Tuning a minibinder against an actinomycete oxidoreductase

The target was a TIGR03618 family F420-dependent PPOX class oxidoreductase from Actinomycetes.

Target sequence: MSVEFTAAVASILDAPEFATLATLQPDGQPQLSVVWLARDGDDLLMSTVKGRQKHRNLGRDPRATVLVYPKANPYSYVEVRGTVTMTEEGGRELIDRLNLQYTGGDRYTMDDGSDNVRVVIRLTPSKVIAL

Starting minibinder: SLSKKERKKIRSKLKALIKEFAKIAGASDKFVANLERHVDGFKDELVIALLAEAERLKKKGASKKELADFLDHVEESAP

The predicted pose of the binder on its target:
Amino acid sequence: MSVEFTAAVASILDAPEFATLATLQPDGQPQLSVVWLARDGDDLLMSTVKGRQKHRNLGRDPRATVLVYPKANPYSYVEVRGTVTMTEEGGRELIDRLNLQYTGGDRYTMDDGSDNVRVVIRLTPSKVIAL
Amino acid sequence: SLSKKERKKIRSKLKALIKEFAKIAGASDKFVANLERHVDGFKDELVIALLAEAERLKKKGASKKELADFLDHVEESAP
Repeated sequence: MSVEFTAAVASILDAPEFATLATLQPDGQPQLSVVWLARDGDDLLMSTVKGRQKHRNLGRDPRATVLVYPKANPYSYVEVRGTVTMTEEGGRELIDRLNLQYTGGDRYTMDDGSDNVRVVIRLTPSKVIAL
Repeated sequence: SLSKKERKKIRSKLKALIKEFAKIAGASDKFVANLERHVDGFKDELVIALLAEAERLKKKGASKKELADFLDHVEESAP
């Protein structure tokens, strides 16, 4: 089943609102973190670094849920459930894109001097819940 | 809003506690260095919240597991 975002939902997803990403711990407990979010058509993109908890969780169990809402009106929240694929390809480009969207900065510099490997999290929606 | 001096002070305090907790929890120097870089980029509100929690954990004599969990939380808070 192909899931499409309505214009209203896409508007919320495209704004620089902080999103909550839920991943699954080995024992099934949801693990939550605040993430930057971008849209690629009907997919959601998020950035992580190889070896972080969310990266390890998603590598084991690709099920994920994203919650995002406008700060000014949290009742207009969007929940997106789906499955994740991950790739290193495009990782630098994505974190720079997200940095521009959320901070206005041209380049994300907090990885400078590290051997961090940026990973693109691509969530393919199976269900979208919004008011 | 925090002055430049206050912003630097809270980050320095948080980094010091991260190093202390990492030593107790057995985290690598590489992991610690990454966390410290992220702290420099965190919003003031996040640094304040993390520092308050770190100070609480130190005061209560938190376990090795609790300190490791805190460090994971710091890592997960980064972009």

Every structure and binding change here was computed, not measured.

The first variant was N34E/A78G. The binder's N34 had hydrogen-bonded to the target's N116, and the backbone of A78 to the target's R52. Predicted binding suffered, and no reliable pose emerged. Glycine may have loosened the binder's tail, though either swap could have been responsible.

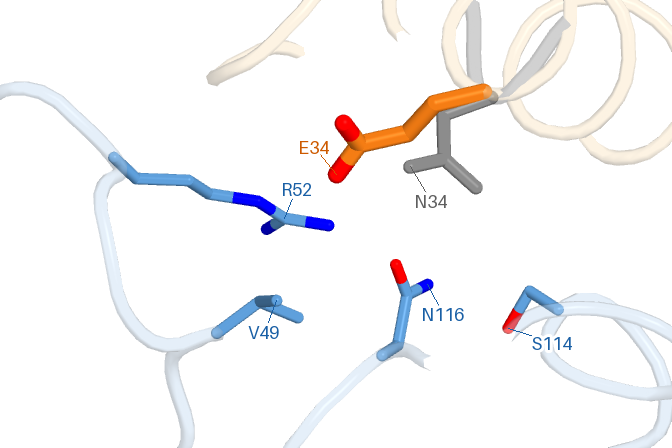
N34E laid onto the earlier pose near the target's R52, S114 and N116, with the old side chain gray, the new one orange and the target blue. In every panel, a dashed line is a polar contact in that particular model; some don't hold up in repeat predictions, and the text doesn't count them.

Next came R37K/D72Y/P79I. R37 had rested against the target's S114, and D72 had no steady partner. P79, the binder's last residue, had nestled against the target's W36 and Y108, its backbone hydrogen-bonded to R52 and R118. Modeled affinity fell and the pose became uncertain, perhaps because the compact proline fitted that spot better.

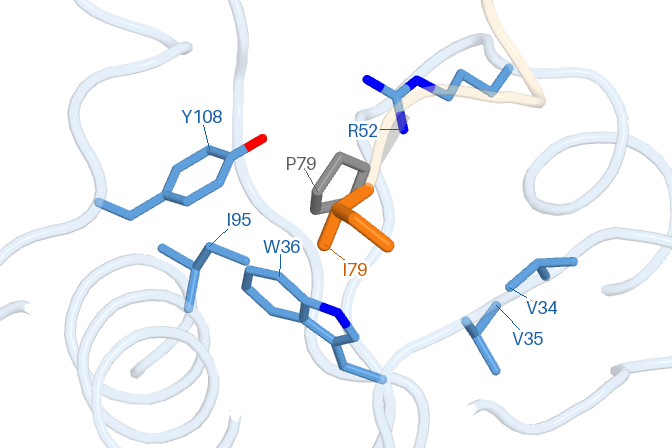
P79I beside the target's W36, R52 and Y108.

In H38D/D40N/E76D, the binder's H38 and D40 had only grazed the target around M110. E76 had lain against the target's Q53, hydrogen-bonded to the backbone of Q53 and K54, and formed a salt bridge with K54. The swaps appeared to compromise predicted binding, leaving no trustworthy pose to explain why.

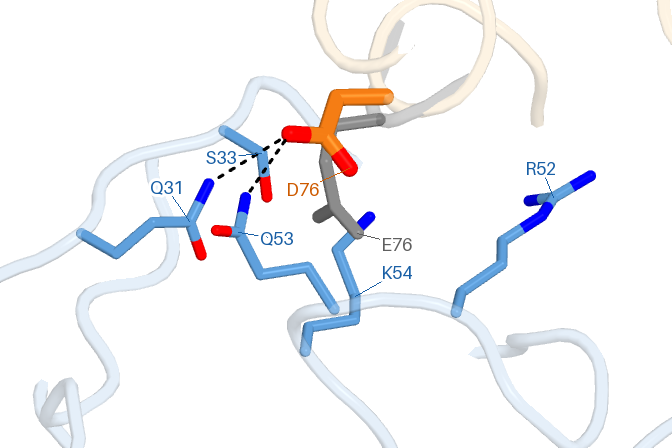
E76D near the target's Q31, Q53 and K54.

H38D/E75W/P79D changed the lightly engaged H38, along with E75, which had leaned on the target's R52, and the terminal proline. The modeled complex was strongly destabilized, with no dependable pose. Aspartate may have been a poor substitute for proline beside the target's aromatic rings.

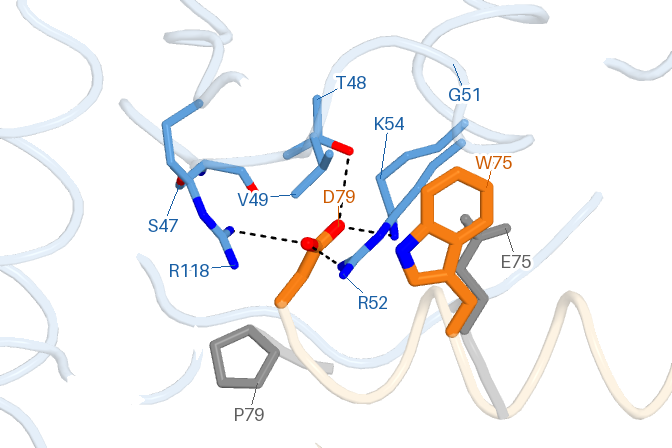
P79D and E75W near the target's R52, K54 and R118.

E76Q/A78D altered the binder's partner for the target's K54 and the alanine whose backbone met R52. It greatly weakened predicted binding and left the pose unresolved. Glutamine cannot form a salt bridge, which plausibly contributed.

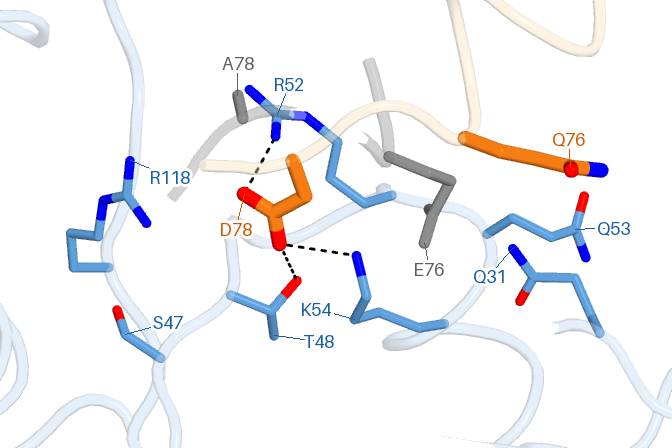
E76Q and A78D near the target's R52, Q53 and K54.

D40W/E76K replaced an aspartate that had brushed the target's M110 and the glutamate paired with K54. Predicted binding suffered badly, and the binder could not be placed with confidence. A lysine facing the target's lysine would likely have been repelled.

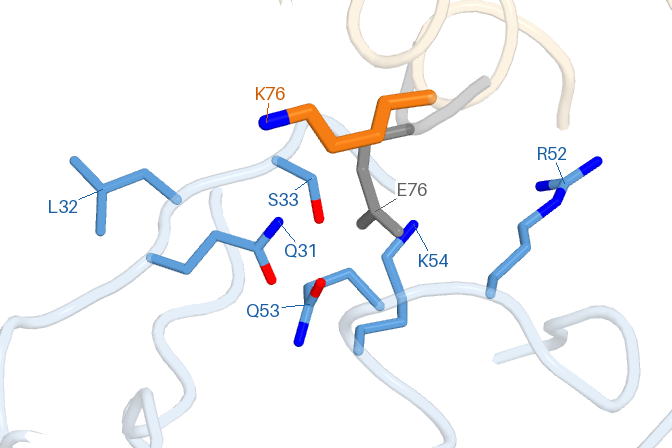
E76K near the target's Q53 and K54.

N34H/E76H put histidines at the binder positions that had engaged the target's N116 and K54. Computed affinity fell sharply, without a credible pose. Histidine offers no negative charge to K54, although the swap at 34 may also have mattered.

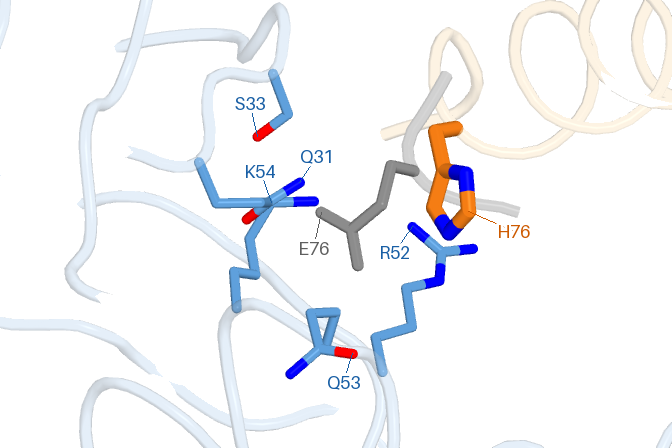
E76H near the target's Q31, Q53 and K54.

E76R/P79F changed that same glutamate and the proline beside the target's W36 and Y108. It appeared to compromise predicted binding severely, and no clear pose formed. Like charges at K54 and extra bulk at the binder's tip were both suspects.

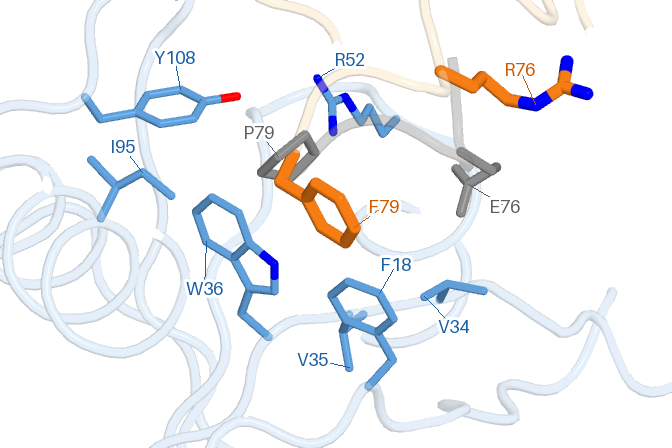
P79F and E76R with the target's W36, R52 and Y108.

R37K/G41K changed the arginine by the target's S114 and a glycine that had hardly reached M110. The modeled complex was stabilized, and this became the best design so far. Both lysines lay against M110, and K37 hydrogen-bonded to the target backbone at M110 and D112. The binder's N34 also reached M110's backbone, while its D72 and E75 gained salt bridges to the target's R56 and R52. Lysine's long hydrocarbon stem probably gave the methionine a surface that glycine could not.

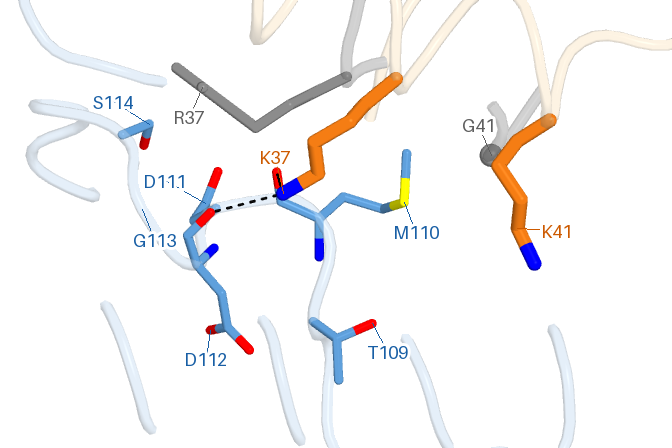
R37K and G41K along the target's M110, D112 and S114.

On this new base, K30N/P79F replaced a lysine salt-bridged to the target's D115, plus the terminal proline. It greatly weakened predicted binding. N30 kept only a hydrogen bond to D115. F79 retained the backbone bonds but lay against the target's V34, V35 and W36, away from Y108. The pose shifted and the binder's N34 and K37 lost their hold on M110, which new backbone bonds elsewhere apparently could not offset.

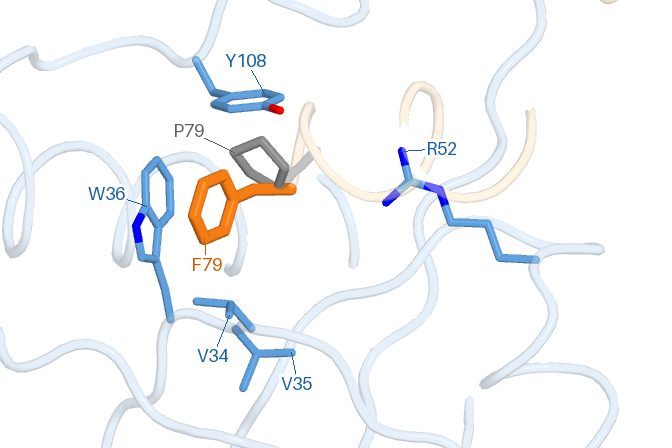
P79F with the target's V34, V35, W36 and Y108.

K37R/E76D changed the lysine bonded to the target's M110 and D112, and the glutamate that by now engaged Q31 as well as Q53 and K54. Predicted binding was essentially unaffected, so the variant was set aside. R37 returned to S114. The shorter D76 kept Q31 and the K54 salt bridge but traded Q53 and the backbone bonds for contact with S33. Gains and losses seemed to cancel.

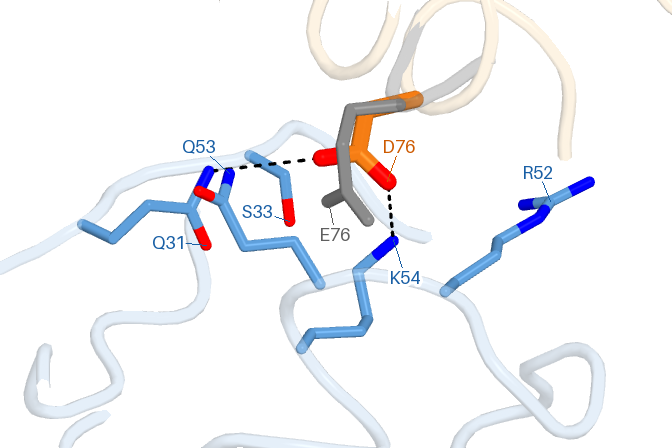
E76D among the target's Q31, S33 and K54.

K30F/N34H/E75K replaced the binder's salt-bridge partners for the target's D115 and R52, and the asparagine touching M110, S114 and N116. Modeled affinity fell steeply, and no convincing pose remained. Removing one charge pair while turning another repulsive was a likely cause.

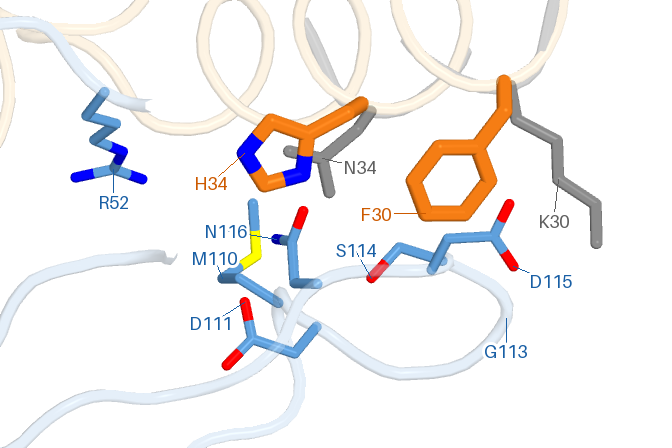
N34H and K30F laid onto the earlier pose near the target's M110, D115 and N116.

D72N/E76D changed the binder's acids paired with the target's R56 and K54. It appeared roughly neutral in the prediction and was not kept. D76 again met Q31, S33 and K54, while N72 only skimmed Q53 and R56. The binder's P79 gained a backbone bond to Y108, but its K37 slipped off M110, perhaps an even trade.

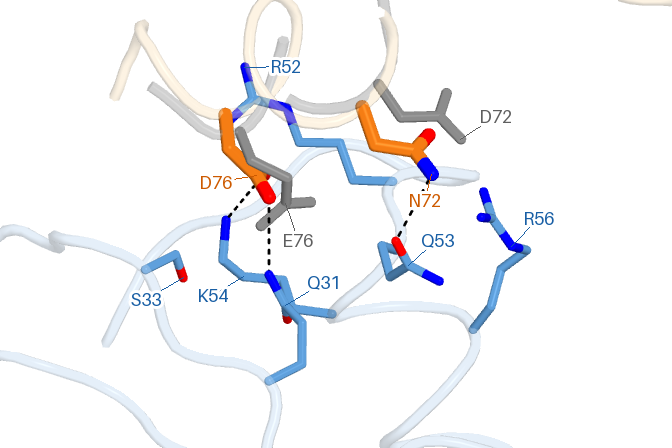
E76D and D72N near the target's Q31, Q53, K54 and R56.

K37R/D72N/E76D combined those swaps, at positions that had engaged the target's M110 and D112, R56, and K54. The modeled complex was stabilized, making this the best design so far. R37 sat against S114, N72 against Q53, and D76 among Q31, S33 and K54. The binder's K41 gained a hydrogen bond to the target's T109 backbone, and P79's backbone reached Y108. Since neither pair had helped, the benefit seemed to depend on the combination.

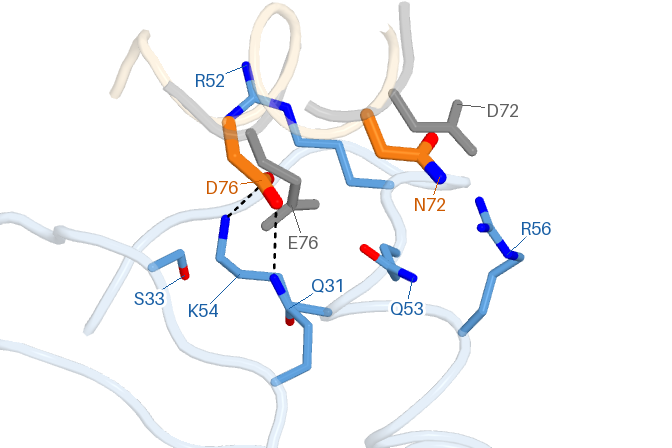
E76D and D72N with the target's S33, Q53, K54 and R56.

K41G/D76E then reverted the lysine touching the target's T109 and M110 and the aspartate by Q31, S33 and K54. It weakened predicted binding. E76 regained its bonds to the target backbone, but G41 scarcely met M110 and the binder's P79 lost its bond to Y108. Uncovering the methionine may have been the larger cost.

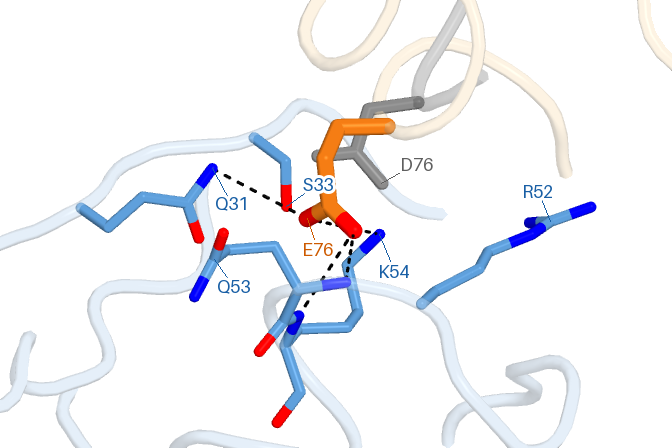
D76E near the target's Q31, Q53 and K54.

D76L/P79W replaced the aspartate paired with the target's K54 and the proline against W36 and Y108. Predicted binding suffered heavily, with no reliable pose. Leucine cannot make aspartate's polar bonds, and tryptophan was probably too large for proline's place.

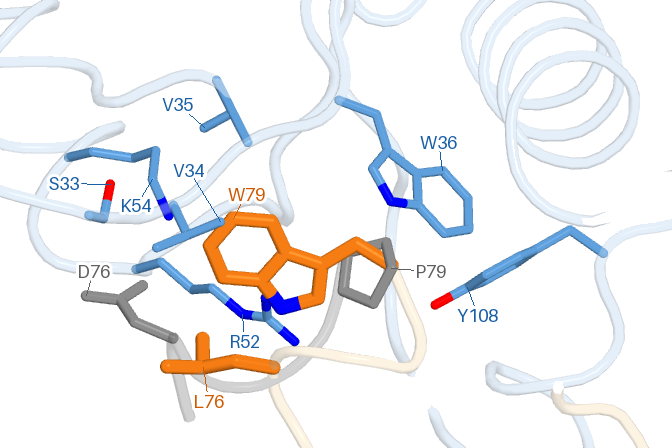
P79W and D76L near the target's W36, K54 and Y108.

R37M/D76N removed the charges from the binder residues beside the target's S114 and K54. Computed affinity fell. M37 still lay along S114 and added G113, while N76 lost Q31 and held K54 by only a hydrogen bond. Asparagine is close to aspartate in shape, so the missing negative charge was a reasonable suspect.

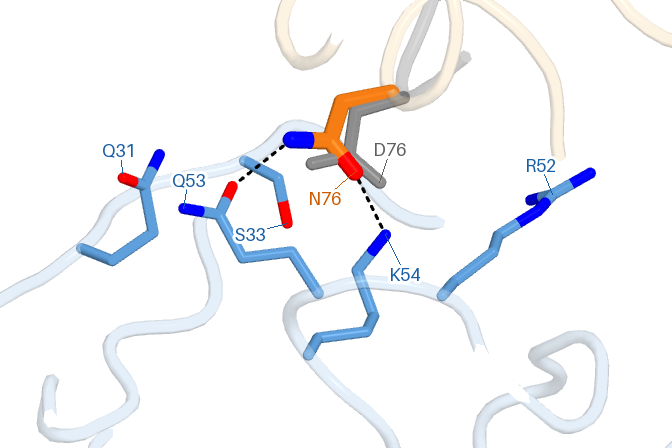
D76N near the target's Q31, S33 and K54.

H38L/E45K changed a histidine that now rested on the target's M110 and a glutamate with no steady target contact. It appeared to boost predicted binding greatly and became the best design so far. Yet L38 only grazed M110, and K45 found no lasting partner. The binder's R37 gained a hydrogen bond to M110's backbone, while K41 lost its bond to T109. These contacts did not explain so large a gain. Leucine may have steadied the helix, or the added positive charge may have suited the target's acidic loop.

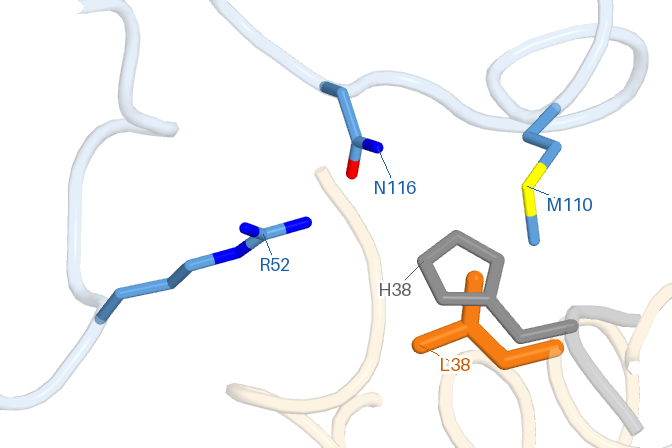
H38L near the target's R52, M110 and N116.

K41G/N72D reverted the binder residues lying against the target's M110 and Q53. The modeled complex was destabilized. D72 kept Q53 and restored a salt bridge to R56, but G41 largely let go of M110, again suggesting that a side chain at 41 was useful.

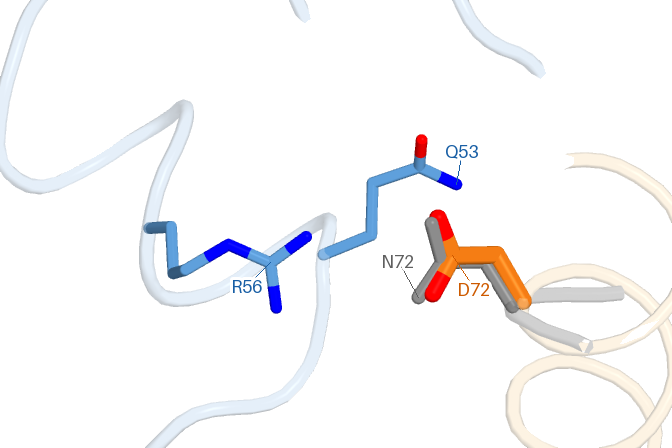
N72D beside the target's Q53 and R56.

The best design overall was the H38L/E45K variant, which differed from the start by H38L/G41K/E45K/D72N/E76D. It had a confidently modeled interface and far better predicted binding than the start.

Final sequence: SLSKKERKKIRSKLKALIKEFAKIAGASDKFVANLERLVDKFKDKLVIALLAEAERLKKKGASKKELADFLNHVEDSAP

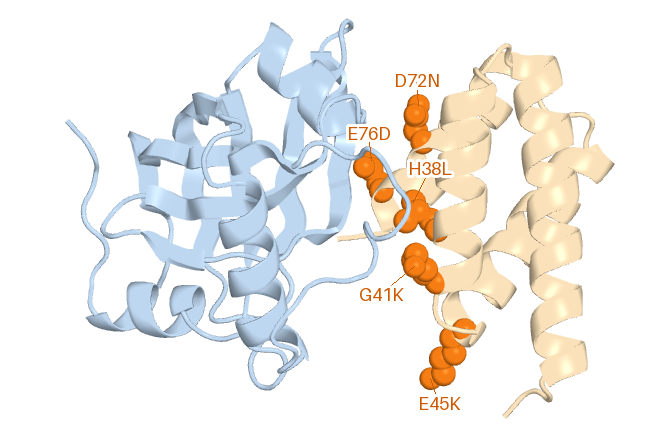
The final complex, with the target pale blue, the binder pale orange and the changed side chains as orange spheres.

The predictions favored a binder that held this target in two places, though swaps always came in groups, so single preferences remain inferences. Along the target's loop from M110 to D115, they favored a positive binder residue at 30 for D115, arginine or lysine at 37, and lysine at 41 with F42 to cover M110. Leucine at 38 and lysine at 45 did well together.

At the binder's other end, they favored an acid at 76 for the target's K54, with aspartate doing best alongside R37 and N72, the latter against Q53. E75 and the A78 backbone met the target's R52. A terminal proline fitted against W36 and Y108 while its backbone bonded to R52, Y108 and R118. The swaps to avoid were those seen only in variants with weaker predicted binding, above all a neutral or positive residue at 76, any replacement of P79, K30 or E75, aspartate at 38, and a return to glycine at 41.